Engineer: A lone phenylalanine sits among the strands of this site, on the histone acetyltransferase Rv0428c-like SH3 domain-containing protein from Actinomycetota.

The target is: MNQGLEATFSALIGKRVTIRLHEPEGGFRDIVGHLESPITLRNRHGKLIEFSHDEIALWKEVVEIK

The starting antibody Fv, numbered sequentially along each chain, is: VH: QVQLVQSGAEVKKPGSSVKVSCKASGGTVNEVKLHWVRQAPGQGLEWMGEIRPTEEYIDYNQRFKGRVTITADESTSTAYMELSSLRSEDTAVYYCARRPQGKSETGLAIWGQGTLVTVSS VL: DIVMTQTPLSLSVTPGQPASISCRSSQSLKDLKGVDLLHWYLQKPGQSPQLLIYEASKRASGVPDRFSGSGSGTDFTLKISRVEAEDVGVYYCMQGVDWPLTFGQGTKLEIK

Predicted starting complex, target first:
């Protein structure tokens, strides 16, 4: 576990983030939503998405929509 | 294979606004997860922003924040970039571009044909 | 912002000869998984940019194998093993690791 991301994401709980995750079979996917824990976010459809810090390729906080 | 087709060239006066469209067509999925890039005459490429409509995500280059608005209409597979308070320095070709559908490629492989916007007094 | 610096800014090449273009970044272009998010584009006269190389060394679909990319971190090279007349245009590197995304200033390739 990346300790920097654990502390960073804990400080961002409630904030909107975009995260690019590496896929096990190659490639990546993007997820976007509000952090509910350092390893979960809730997307615009209300789905809770769990992710691993080891799979994160890129991320940033999203400040505004539209 | 997806294609991006942009609206035609425009001539504008300083202080006005321009809205450029970019329509995705020809593919099995015509998403408008797009980037906007501009190129002033004889100059290099400058990234303006990105939109991912299904994620309700928009990001702008801070250089343009406040003057650029990027939107999309998923029902028509069309994205729009509007630049306000135009100056002569905004004379450029404006491109929309995206990653290939369903691939792991991270580069912008698909580009619109470009839209020349000329700002003259 | 990550500054991307290309050298040379222009070059003239005899057909059939190799060409090499350098791109250097002010910061590492590696994502958190160690992938170099450095991409090369060619803009032929009067055309939109076209992707040649993504992730430093991977050829985009349909790009001839005479184009190759190498390098890592902050120092990258695009090579054309045998330049052809259709290769004329301006070559740009672009980084995709940090916002705003940024391009090099371009390298104009001409046939002499």
């Amino acid at each position: 576990m990346n300790q920097g991301l654990e502390a960073t994401f804990s400080a961002l709980i409630g904030k909107r983030v975009t995260i690019r995750l590496h896929e096990p079979e190659g490639g990546f996917r993007d997820i976007v939503g509000h952090l509910e824990s350092p390893i979960t976010l809730r997307n615009r459809h209300g789905k809770l998405i769990e992710f691993s810090h080891d799979e994160i390729a890129l991320w940033k906080e999203v400040v505004e929509i539209k | 294979q997806v294609q991006l087709v942009q609206s035609g060239a425009e001539v504008k006066k300083p202080g006005s606004s321009v809205k450029v469209s970019c329509k995705a067509s020809g593919g099995t999925v015509n998403e408008v997860k797009l980037h906007w890039v501009r190129q002033a005459p004889g100059q290099g490429l400058e990234w303006m922003g990105e939109i991912r409509p299904t994620e309700e995500y928009i990001d702008y280059n801070q250089r343009f924040k406040g003057r650029v608005t990027i939107t999309a209409d998923e029902s028509t597979s069309t994205a729009y970039m509007e630049l306000s308070s135009l100056r002569s320095e905004d004379t450029a070709v404006y491109y929309c571009a995206r990653r290939p559908q369903g691939k792991s490629e991270t580069g912008l492989a698909i580009w619109g044909q470009g839209t020349l916007v000329t700002v003259s007094s | 912002d990550i500054v991307m610096t290309q050298t040379p800014l222009s070059l003239s090449v005899t057909p059939g000869q190799p060409a090499s273009i350098s791109c250097r970044s002010s910061q590492s272009l590696k994502d958190l998984k160690g992938v170099d998010l450095l991409h090369w584009y060619l803009q032929k006269p009067g055309q939109s940019p076209q992707l040649l190389i993504y992730e430093a060394s991977k050829r985009a679909s349909g790009v001839p194998d005479r184009f190759s990319g190498s390098g890592s971190g902050t120092d990258f090279t695009l090579k054309i093993s045998r330049v052809e007349a259709e290769d004329v245009g301006v070559y740009y590197c672009m980084q995709g690791v940090d916002w705003p995304l940024t391009f090099g200033q371009g390298t104009k390739l001409e046939i002499k």

Analyst: Every structure is computed, and every outcome reflects a model's assessment of the interface rather than a measurement.

Engineer: Would a heavy Tyr57His variant outbind the start?

Analyst: Probably not; it is predicted to fall short. Both rings in CDR-H2 touch target Thr18 and Val62, but heavy Arg52 loses its hydrogen bond to Thr18, suggesting a disturbed loop.

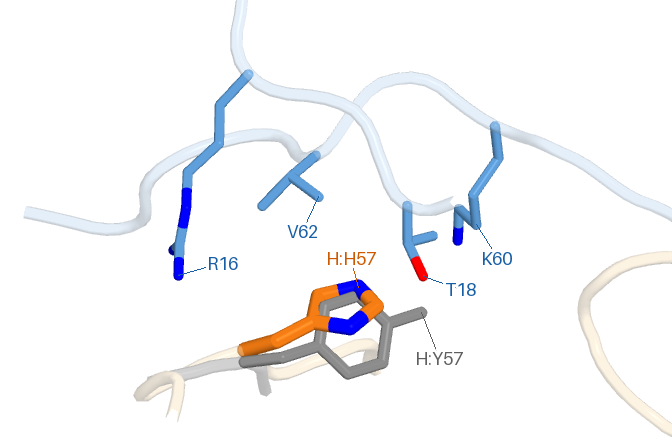
Heavy Tyr57His, old side chain gray and new orange, with target Thr18, Lys60 and Val62 in blue. Only one of the repeated predictions is pictured each time, with dashes for its possible hydrogen bonds; the description keeps to bonds found in a majority of the models.

Engineer: What is the expected outcome of heavy Glu55Met?

Analyst: Likely comparable to the start. Methionine keeps the backbone hydrogen bond to target Arg16, still touches Val32 and adds Asp30, so the charge here seems dispensable.

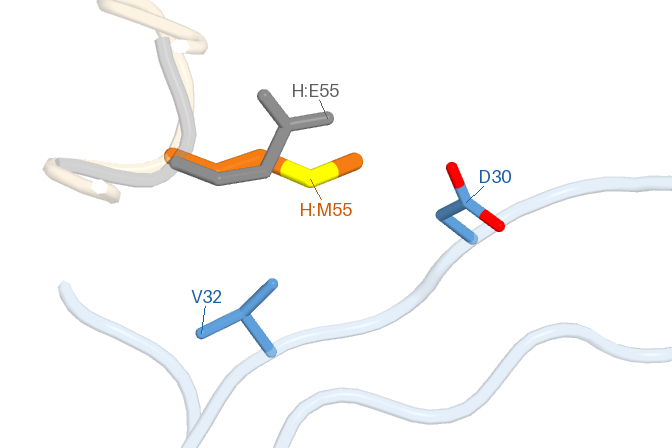
Heavy Glu55Met with target Asp30 and Val32.

Engineer: What does heavy Ser104Lys do to affinity?

Analyst: It raises predicted affinity and becomes the running best. In CDR-H3, serine only grazes target Gly27, whereas lysine lies against Glu25 and Gly26. Longer reach and a positive charge near the glutamate plausibly help.

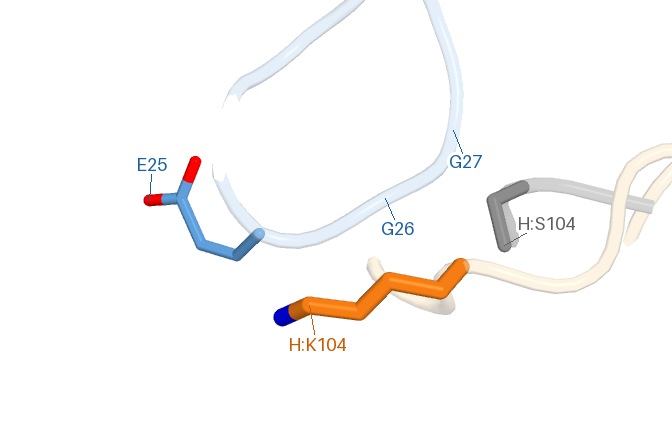
Heavy Ser104Lys with target Glu25, Gly26 and Gly27.

Engineer: Does heavy Glu55Ile improve binding, or is it a liability?

Analyst: It's a predicted liability. Isoleucine keeps target Val32 and adds Asp30, as the tolerated methionine does, so contacts don't explain the drop. Branching near the backbone may suit this loop poorly.

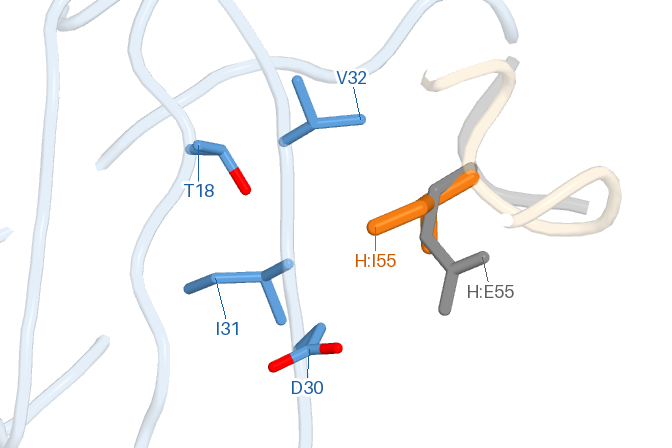
Heavy Glu55Ile with target Asp30 and Val32.

Engineer: Would heavy Tyr57Glu beat the running best?

Analyst: No, its modelled binding is weaker. Glutamate hydrogen-bonds to target Thr18, but heavy Arg52 stops doing so, and tyrosine's bond to target Lys60 disappears. A carboxylate is probably a poor replacement for a ring beside target Val32 and Val62.

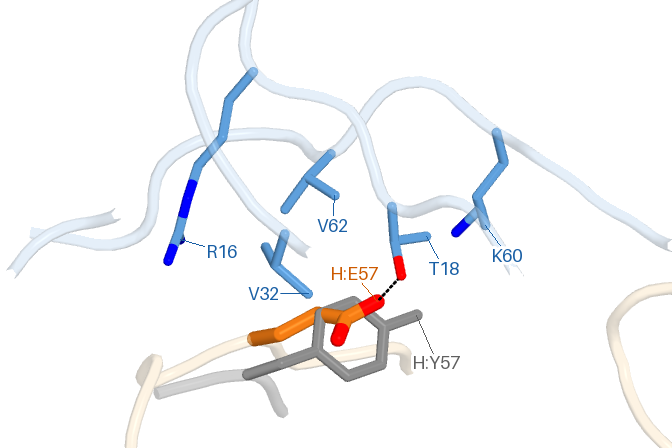
Heavy Tyr57Glu with target Thr18, Val32, Lys60 and Val62.

Engineer: How is light Asp31Glu expected to compare?

Analyst: About even, so aspartate stays. The longer CDR-L1 side chain still rests on target Ala57 and Leu58 and hydrogen-bonds to His22. Light Lys33 trades its bond to the backbone of target Asp54 for one to His53.

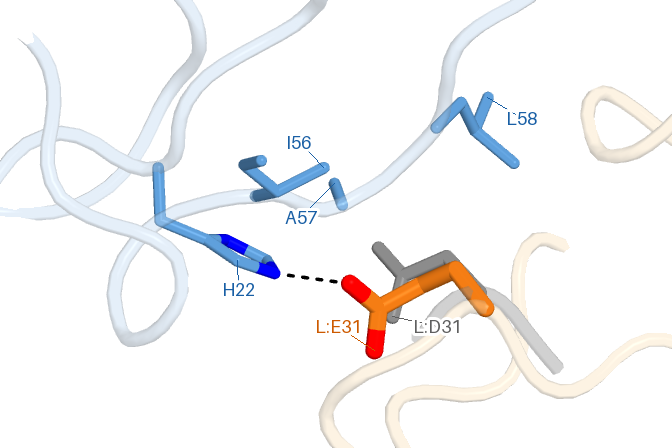
Light Asp31Glu with target His22, Ala57 and Leu58.

Engineer: How does light Trp99Tyr affect affinity?

Analyst: It reduces computed affinity. The CDR-L3 tryptophan spans target Leu58 and Lys60, while tyrosine reaches only Lys60. The larger ring appears necessary to cover both.

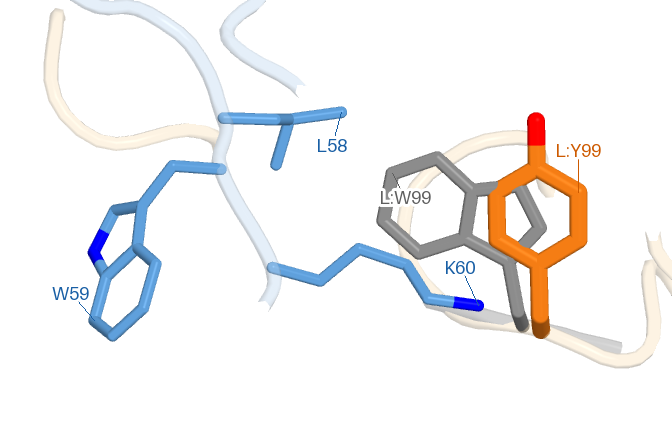
Light Trp99Tyr with target Leu58, Trp59 and Lys60.

Engineer: With heavy Lys104 in place, does heavy Tyr57His help or hurt?

Analyst: It hurts predicted binding. Histidine touches target Thr18, Val32 and Val62 but lacks tyrosine's hydrogen bond to Lys60. That bond is absent in the start, where histidine also loses, so ring size may matter too.

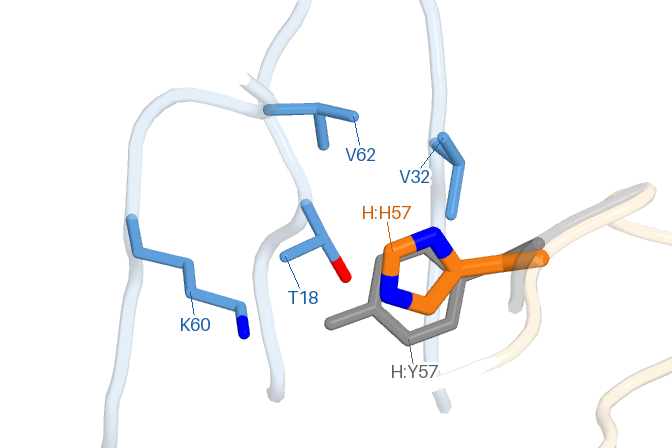
Heavy Tyr57His with target Thr18, Val32, Lys60 and Val62.

Engineer: If built, would heavy Arg52Leu outbind the running best?

Analyst: The prediction is yes, and it carries forward. Arginine forms a salt bridge with target Asp30 and a hydrogen bond with Thr18, but sits near the positive Arg20. Leucine merely brushes Asp30 and Val32, so relief from repulsion may outweigh the lost bonds. Heavy Glu74 also gains a salt bridge to target Arg44, while heavy Lys33 now lies near target Arg20.

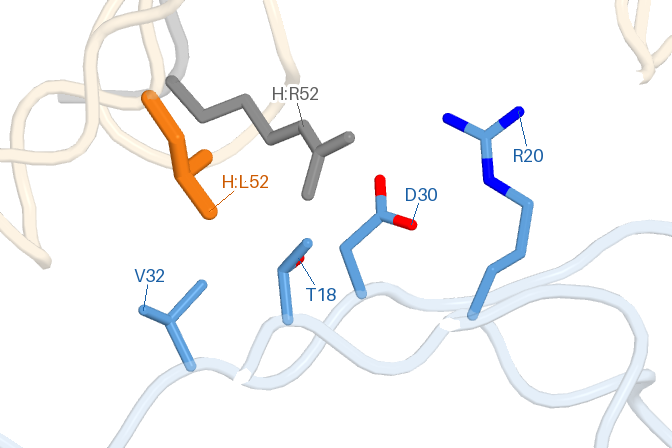
Heavy Arg52Leu with target Thr18, Arg20, Asp30 and Val32.

Engineer: What is the forecast for heavy Thr54Leu?

Analyst: Likely comparable, leaving the running best unchanged. Leucine loses threonine's side-chain hydrogen bond to target His45, and heavy Glu74 loses its salt bridge, but the backbone bonds to target Arg44 and His45 persist.

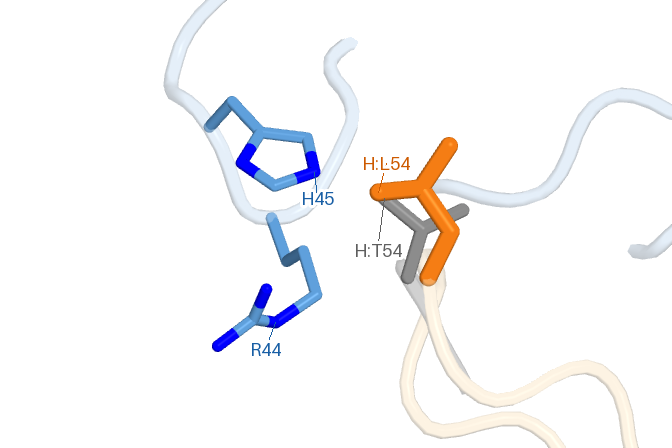
Heavy Thr54Leu with target Arg44 and His45.

Engineer: What does heavy Thr54Ser do to affinity?

Analyst: It leaves predicted affinity about the same, so threonine stays. Serine also drops the side-chain bond to target His45 and keeps the backbone bonds, suggesting that this position works mainly through its backbone.

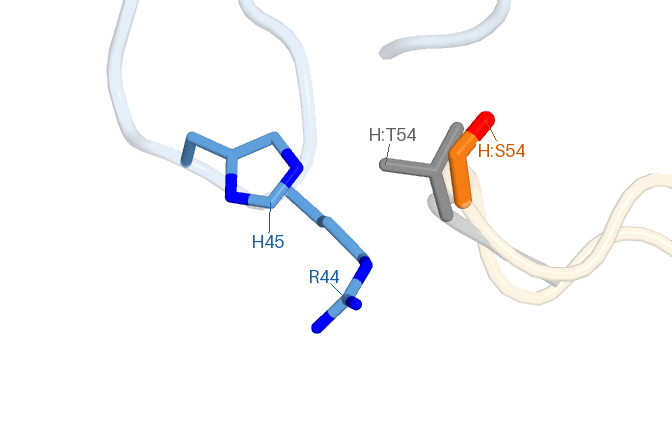
Heavy Thr54Ser with target Arg44 and His45.

Engineer: Is heavy Lys33Ile an improvement or a liability?

Analyst: It improves modelled binding and joins the running best. In CDR-H1, isoleucine keeps lysine's contact with target Asp30 without placing a positive charge near Arg20. Heavy Arg99 gains a salt bridge to target Asp30 while losing a bond to the Phe28 backbone, and light Leu37 meets that phenylalanine. Reduced repulsion is again a plausible cause.

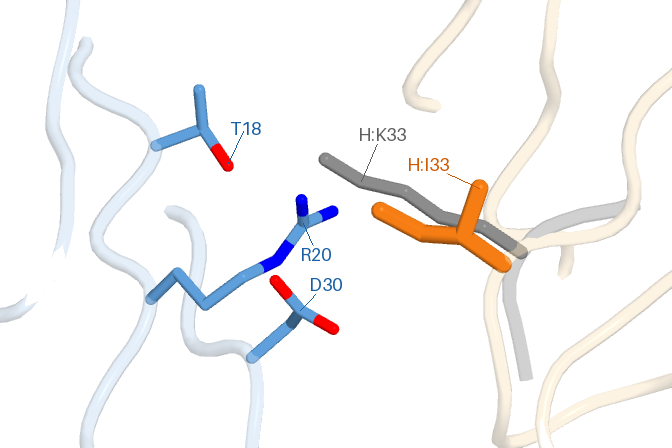
Heavy Lys33Ile with target Thr18, Arg20 and Asp30.

Engineer: Would heavy Thr106Leu beat the running best?

Analyst: No, it is predicted to fall far short. The CDR-H3 threonine fits against target Gly27 and Phe28, and leucine keeps only Phe28. Light Leu37 loses target Phe28, and light Asp31 loses its hydrogen bond to target His22. The extra bulk may push these neighbours out of place.

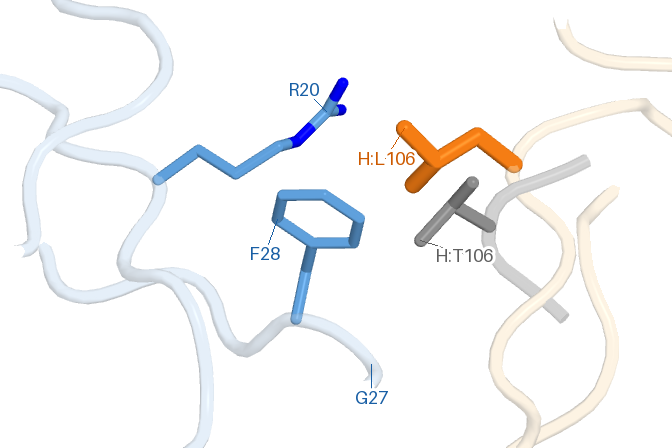
Heavy Thr106Leu with target Arg20, Gly27 and Phe28.

Engineer: What outcome is expected for light Gly96Gln?

Analyst: Likely a tie, so glycine stays. In CDR-L3, glycine skims target Leu58, and glutamine adds only glancing contact with Arg20 and Phe28, apparently too little to matter.

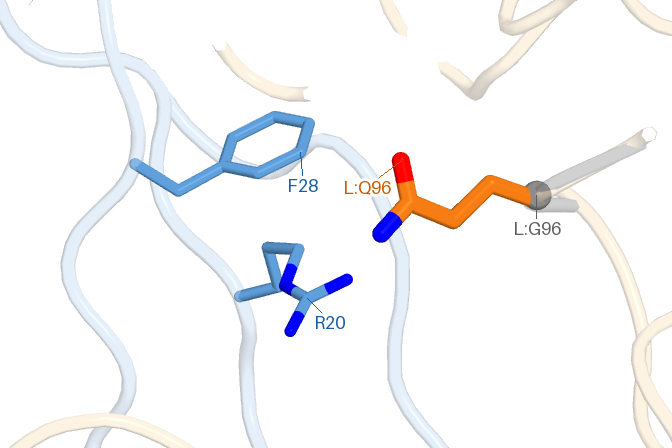
Light Gly96Gln with target Arg20 and Phe28.

Engineer: How does light Asp31Ile affect affinity?

Analyst: It lowers predicted affinity. Isoleucine still touches target Ala57 and Leu58 but cannot hydrogen-bond to His22, and light Leu32 loses its backbone pairing with target Ala57. Since glutamate is tolerated, a carboxylate here may steady the loop.

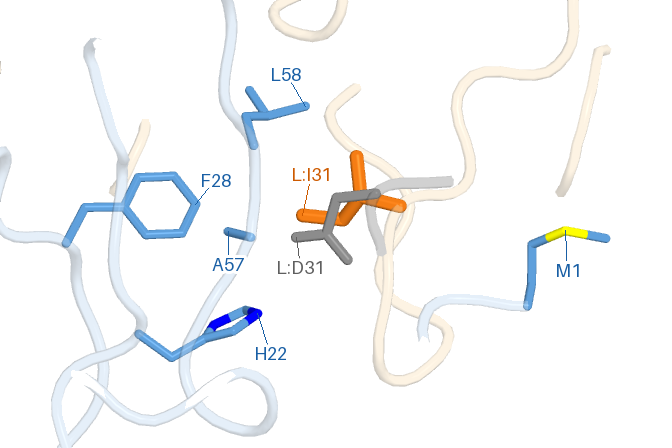
Light Asp31Ile with target His22, Ala57 and Leu58.

Engineer: Which variant is best overall?

Analyst: Heavy Lys33Ile + Arg52Leu + Ser104Lys, with the light chain unchanged. It is predicted to bind far better than the start, with a confidently modelled interface.

Its sequence is: VH: QVQLVQSGAEVKKPGSSVKVSCKASGGTVNEVILHWVRQAPGQGLEWMGEILPTEEYIDYNQRFKGRVTITADESTSTAYMELSSLRSEDTAVYYCARRPQGKKETGLAIWGQGTLVTVSS VL: DIVMTQTPLSLSVTPGQPASISCRSSQSLKDLKGVDLLHWYLQKPGQSPQLLIYEASKRASGVPDRFSGSGSGTDFTLKISRVEAEDVGVYYCMQGVDWPLTFGQGTKLEIK

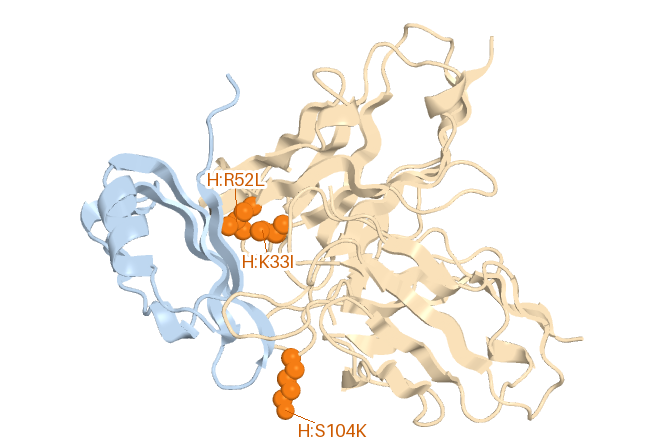
The final complex, target pale blue and binder pale orange, with side chains that differ from the start as orange spheres.

Engineer: What does this target want from a binder?

Analyst: Around target Arg20 and Asp30, the predictions favor uncharged aliphatic side chains at heavy 33 and 52, leaving heavy Arg99 to make the salt bridge. They favor lysine at heavy 104 beside target Glu25, and compact threonine at heavy 106 against target Gly27 and Phe28. Large aromatics, heavy Tyr57 and light Trp99, flank target Lys60, and an acidic residue at light 31 suits target His22. Heavy 54 and light 96 tolerate the substitutions tried.

The predictions argue against crowding positive charge near target Arg20, shrinking either aromatic, placing isoleucine at heavy 55 or light 31, and above all putting a bulkier leucine at heavy 106.